Q: The target is a DUF1433 domain-containing protein from Bacillaceae: MNQQTYDDETIQKAMETAESYLKNNYKDIQSVEFDDKDFTSPMGGFLVTGKINGTAKFSVSMDNNFRVGSLGRGHGFPEEKDECKDKTCDY

The starting binder is a nanobody, numbered sequentially along its chain: QLQLVESGGGLVQAGGSMRLSCAASGSISIYFMGWHRQAPGKQRELVAAIFSRRTYYDDSVKGRFTISRDNTKNTVYLQMNSLKVEDTAVYYCARLRSLTGDALYWGQGTQVTVSS

Predicted complex (target, then binder):
Amino acid sequence: MNQQTYDDETIQKAMETAESYLKNNYKDIQSVEFDDKDFTSPMGGFLVTGKINGTAKFSVSMDNNFRVGSLGRGHGFPEEKDECKDKTCDY
Amino acid sequence: QLQLVESGGGLVQAGGSMRLSCAASGSISIYFMGWHRQAPGKQRELVAAIFSRRTYYDDSVKGRFTISRDNTKNTVYLQMNSLKVEDTAVYYCARLRSLTGDALYWGQGTQVTVSS
């Protein structure tokens, strides 16, 4: 089964969206480093992974319209911004 | 827009090696990055590019040049081996539209001169 069905610009937009989501919704995001792997999902959409601030891992799932579905947070991940705790902030 | 500063150029004998560096003012991990060169009297041409796990090389440099990057240092590298007089040019680091697309912006350039 082919793993890659998206062009590079679409992959780039998924990565930009993940970074924007993290920075707009979480405190103290100083740096975002992406893993060197295929971020596409077999069922469509993206699972973008990496780490923030050199240490805390993340995984951001999103659909083909670049809407974030979930965030997996590793140990030591910064807290959500207070204004975003009840409702996801725009990204 | 990132500021891009090239370094590492200079004079080298044919057959020699040289490594160029491009320091960016911010994160480059989500960008297509690459190197163009412009020899005297010639058009600027794309030499190599990198995005994620993918690279591009012009046929004239395949096997001799290697592009890489260190996202933690916001730096792109061009390792140039087996240099030829024909490689003499100003080398520009650039953010690209795609692996083979136009440069969106570039740095000031660094001169590479290969002597016989």

A: All structures and binding changes discussed here are computed predictions, not measurements.

Q: Does the binder's S98→G mutant show enhanced predicted affinity over the starting design?

A: No, diminished. S98, in CDR3, only grazes the target's E9, yet with glycine the binder has no reliable pose. So faint a contact does not explain the loss. The starting design remains the running best.

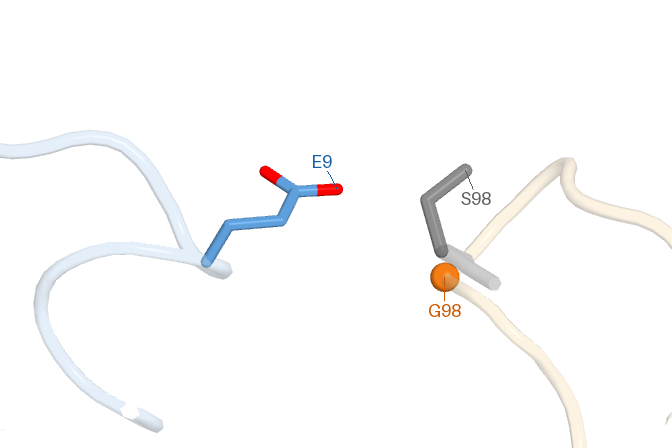
S98→G beside target E9, with the old side chain in gray, the new residue in orange and the target in blue. Throughout, dashed lines are the polar contacts of just the one model drawn; the description keeps to bonds found in a majority of the models.

Q: True or false: F51→H is expected to cost the binder some binding.

A: True, and a great deal. F51, in CDR2, rests against D8, I11, Q12 and M15 on the target's helix, and the mutant cannot be placed with confidence. Histidine is smaller and more polar, so it probably suits the greasy I11 and M15 poorly.

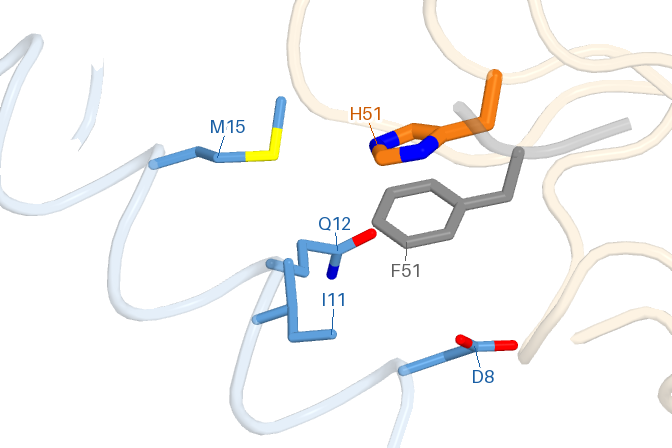
F51→H with target residues D8, I11, Q12 and M15.

Q: Does R53→K retain, exceed or fall short of the running best's computed binding?

A: It falls short. R53, in CDR2, lies along the target loop at D36, K37 and D38, and lysine leaves the pose uncertain. The positive charge is preserved, which suggests that arginine's broad, flat tip matters too.

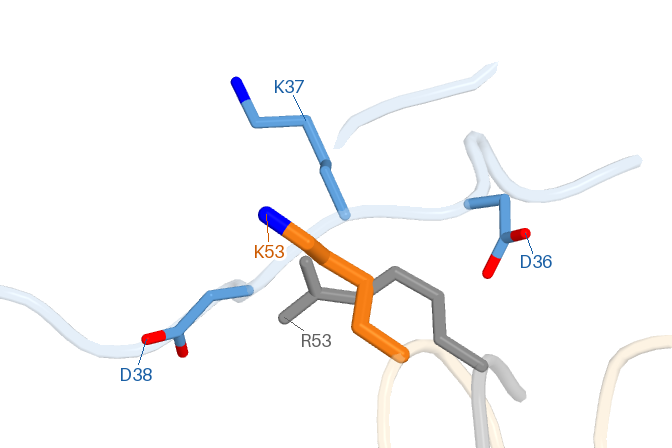
R53→K with target residues D36, K37 and D38.

Q: Is F32→Y bad news for modelled binding?

A: Yes, very bad news. The binder's F32, in CDR1, sits against the target's D8 and Q12, and no dependable pose emerges with tyrosine. The only addition is a hydroxyl, which may lack room or a hydrogen-bonding partner.

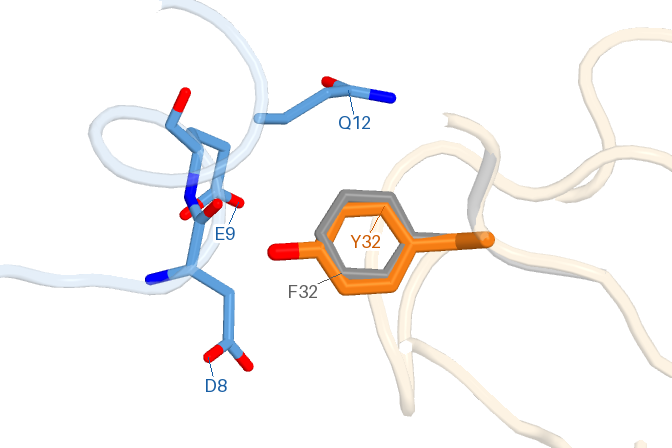
F32→Y laid onto the earlier design's pose, with target residues D8, E9 and Q12.

Q: Claim: the I30→L mutant and the running best are predicted to bind about equally. True or false?

A: False; the mutant is predicted to bind better and becomes the running best. Either residue at this CDR1 position hydrogen-bonds through its backbone to the target's Q12 and nestles against M15, E16 and F34. The unchanged partners leave the gain unexplained, though leucine, branching farther from the backbone, may fit them more comfortably.

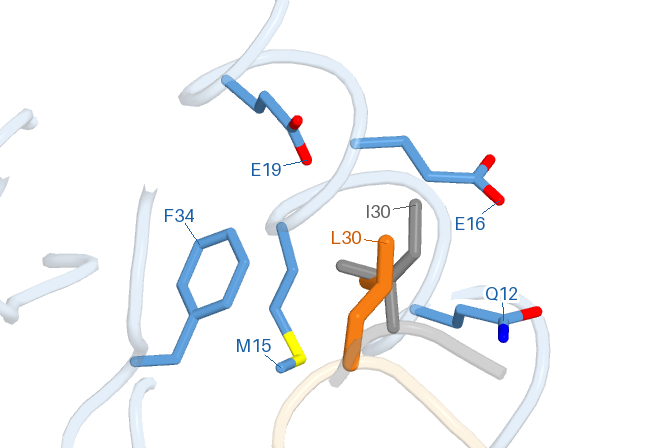
I30→L with target residues Q12, M15, E16, E19 and F34.

Q: Does S29→L enhance predicted affinity over the running best?

A: No, it diminishes it. In the running best, S29 of CDR1 touches the target's F34 and hydrogen-bonds to its backbone. Leucine touches the target's F34 and D36, but its side chain cannot make that bond, and the binder's R53 loses contact with D36. Extra bulk seems a poor trade for the hydroxyl.

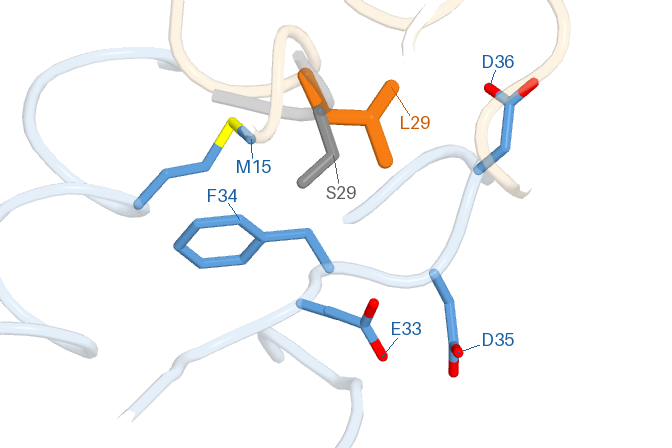
S29→L with target residues M15, E33, F34, D35 and D36.

Q: True or false: S29→Y would cost some computed binding.

A: True, much of it is lost. Serine's bond to the backbone of the target's F34 gives way to a complex with no trustworthy pose. Tyrosine also has a hydroxyl, but presumably holds it too far out to do the same job.

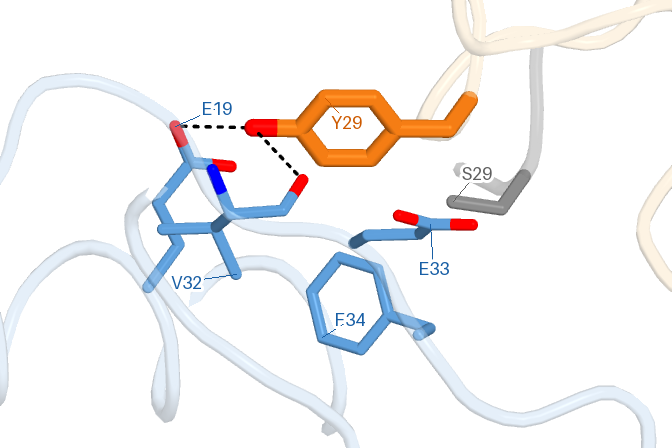
S29→Y with target residues E19, V32, E33 and F34.

Q: Does F32→L retain, exceed or fall short of the running best's predicted binding?

A: It falls far short. Without the binder's ring against the target's D8 and Q12, the pose becomes uncertain. Leucine is hydrophobic too, so the size and flatness of phenylalanine probably count.

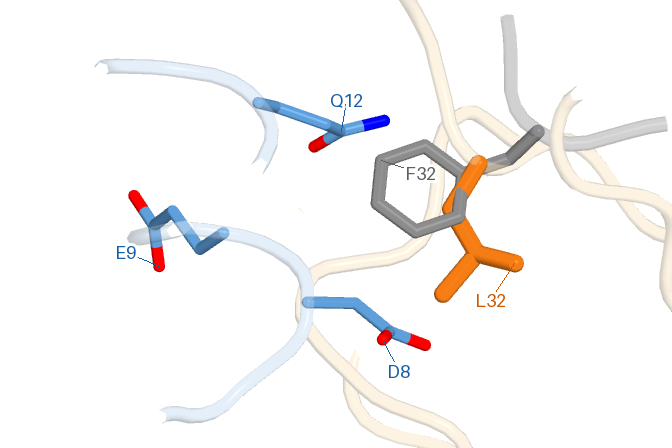
F32→L with target residues D8, E9 and Q12.

Q: Is S29→I bad news for expected binding?

A: Yes, very bad news, and the mutant has no reliable placement. Isoleucine lacks the hydroxyl that bonds to the backbone of the target's F34, and its branched side chain may crowd that close approach.

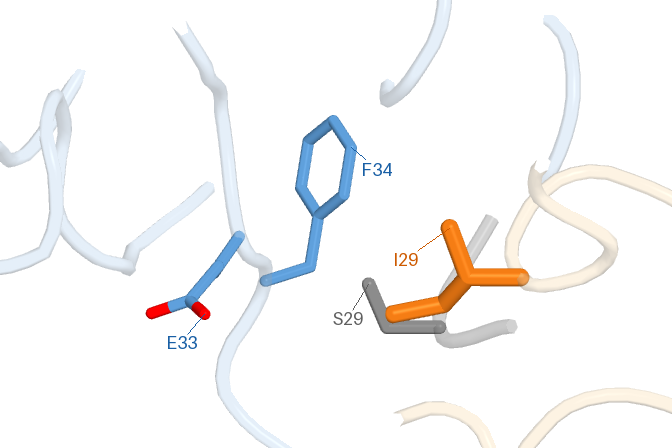
S29→I with target residues E33 and F34.

Q: Claim: S52→N leaves modelled binding about equal to the running best's. True or false?

A: False; the mutant is predicted to bind far better. S52, in CDR2, hydrogen-bonds to the backbone of the target's K37. Asparagine keeps that bond, reaches the backbone of the target's D35 as well, and leans on D36.

Elsewhere, binder S27 gains a hydrogen bond to the backbone of target V32, binder R53 a salt bridge with target D38, and binder N71 a hydrogen bond to target D36. The longer amide side chain seems to settle the binder along this stretch. N52 joins L30 in the running best.

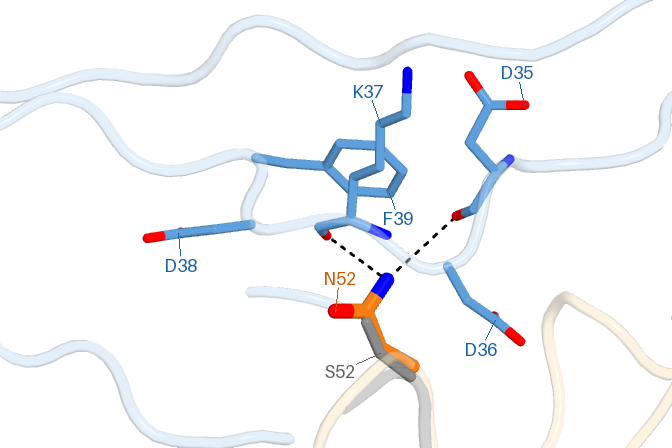
S52→N with target residues D35, D36, K37, D38 and F39.

Q: With N52 in place, does S29→Y show enhanced predicted affinity over the running best?

A: No, greatly diminished. Tyrosine lies against the target's E33 and F34 but gives up serine's bond to the F34 backbone. Binder S27 also loses its bond to target V32, and binder N52 lets go of target D35 and D36. The large ring appears to disturb contacts well beyond its own.

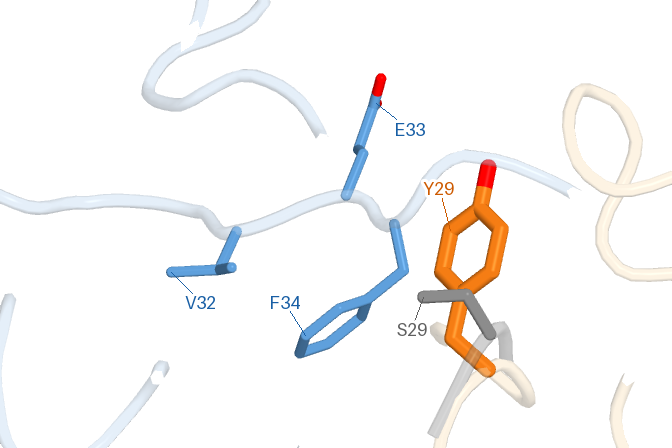
S29→Y with target residues V32, E33 and F34.

Q: True or false: R54→N is predicted to cost some binding.

A: False; predicted binding improves. R54, in CDR2, rests on the target's D8, forms a salt bridge with it and hydrogen-bonds to the backbone of the target's Y6. Asparagine simply hydrogen-bonds to D8, and binder N52 loses its bond to the backbone of target D35.

These contacts do not account for the gain, although a shorter side chain may cost less to hold still. N54 is carried into the running best.

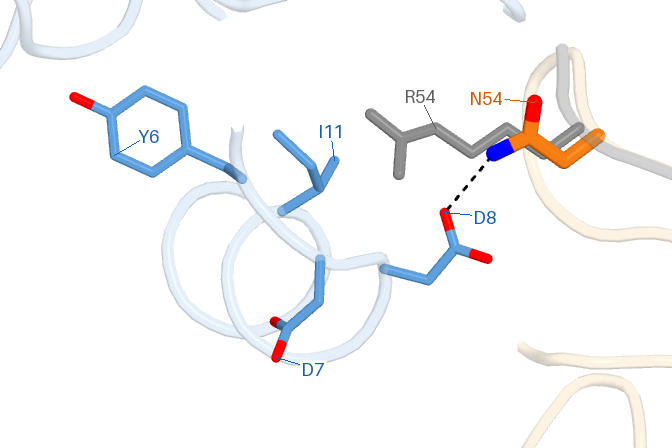
R54→N with target residues Y6, D7, D8 and I11.

Q: Does L30→F retain, exceed or fall short of the running best's modelled binding?

A: It falls short. Phenylalanine keeps leucine's contacts and adds packing against the target's Q12, while binder N71 gains a bond to the backbone of target F34. However, binder S27 loses its bond to target V32, and binder N52 and R53 come away from target D36. The ring may fit locally only by shifting the rest of the binder.

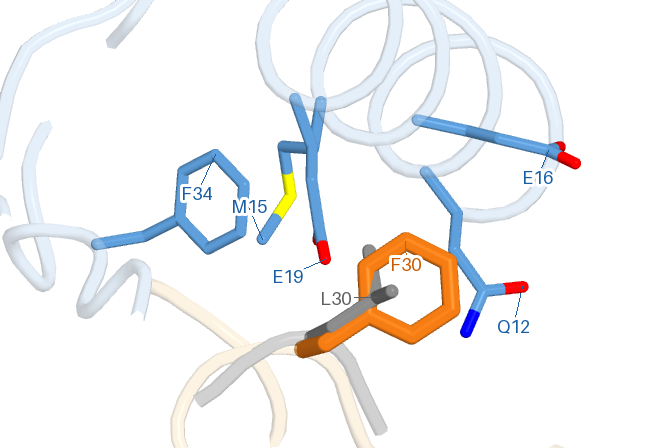
L30→F with target residues Q12, M15, E16, E19 and F34.

Q: Is F51→L bad news for computed binding?

A: Yes, very bad news. The binder's phenylalanine covers the target's D8, I11, Q12 and M15, whereas leucine yields no convincing pose. Together with the histidine mutant, this suggests that the patch needs a side chain both aromatic and nonpolar.

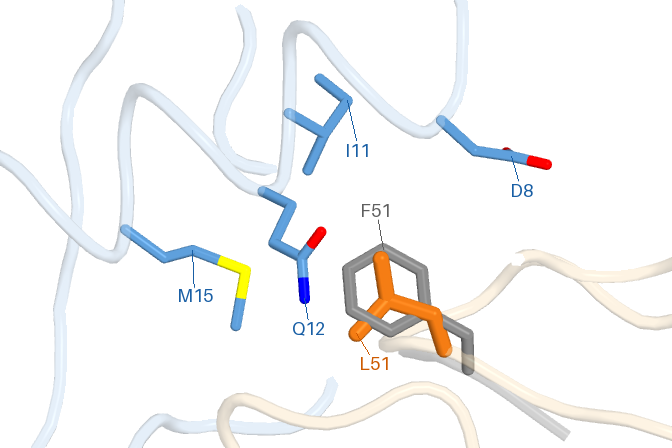
F51→L with target residues D8, I11, Q12 and M15.

Q: Claim: the S98→N mutant and the running best are expected to bind about equally. True or false?

A: True, the predictions are about equal, and the running best keeps serine. Asparagine likewise only brushes the target's E9. The earlier loss with glycine may therefore reflect a more flexible CDR3 rather than a missing contact.

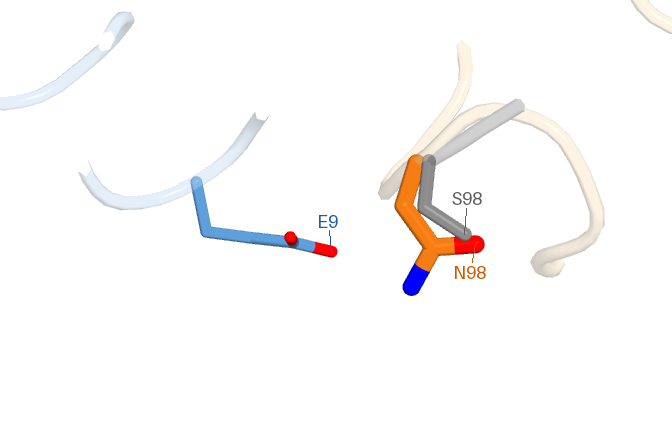
S98→N beside target E9.

Q: Does S29→K enhance modelled affinity over the running best?

A: No, it diminishes it sharply. Lysine forms a salt bridge with the target's E19 and touches its V32 and F34, but the hydrogen bond to the F34 backbone is gone. Binder F32 gains contact with target E9, and binder R53 a salt bridge with target D36.

Against that, the binder's S27, F51 and N52 lose their contacts with the target's V32, M15 and D36, respectively. New charge pairs apparently cannot make up for a disturbed fit.

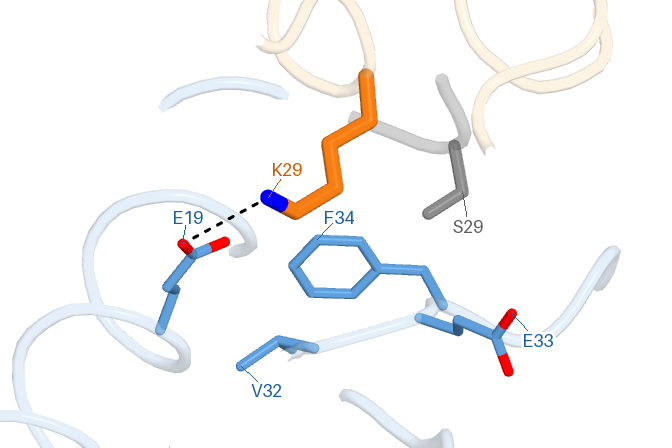
S29→K with target residues E19, V32, E33 and F34.

Q: True or false: F32→A would cost some predicted binding.

A: True, and the loss is large. Where the binder's ring lies against the target's D8 and Q12, alanine scarcely reaches Q12. The binder's framework residue T72 also loses a hydrogen bond to the target's E33. A methyl group is probably too small to fill the space.

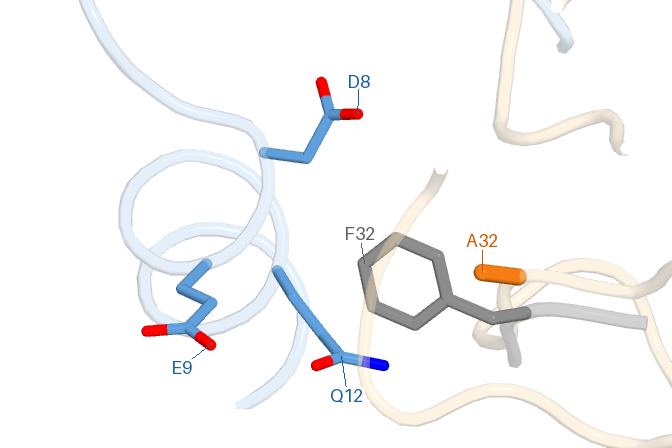
F32→A with target residues D8, E9 and Q12.

Q: Which design is best overall?

A: The one carrying I30→L, S52→N and R54→N, which has a confidently modelled interface and is predicted to bind far better than the start. Its sequence is: QLQLVESGGGLVQAGGSMRLSCAASGSISLYFMGWHRQAPGKQRELVAAIFNRNTYYDDSVKGRFTISRDNTKNTVYLQMNSLKVEDTAVYYCARLRSLTGDALYWGQGTQVTVSS

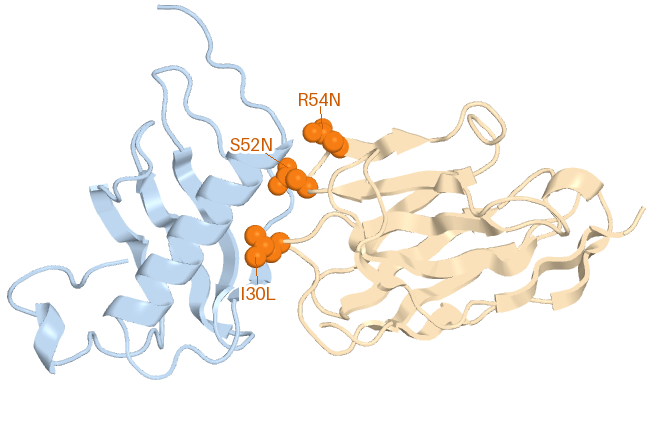
The whole final complex, with the target pale blue, the binder pale orange and the side chains from I30→L, S52→N and R54→N as orange spheres.

Q: What does this target want from a binder?

A: The predictions favor a closely fitted nonpolar core against the target's helix and nearby F34. That means phenylalanine at binder positions 32 and 51, where every replacement tried fares far worse, and leucine at 30 in preference to isoleucine or phenylalanine.

Around that core, they favor compact polar side chains that make hydrogen bonds: binder S29 to the backbone of target F34, N52 to the backbone of target K37, and N54 to target D8. Arginine is preferred over lysine at binder position 53, where it lies along the target's loop and pairs with D38. The binder's S27 and framework residues R69, N71 and T72 add polar contacts with the target's V32, E33 and D36, though no substitution tests them.

The predictions argue against bulk at binder position 29, glycine at 98, and even an added hydroxyl at 32. Although the site is acidic, positive charge is no shortcut: lysine at 29 and arginine at 54 both form salt bridges, yet the predictions favor a smaller, neutral residue at each.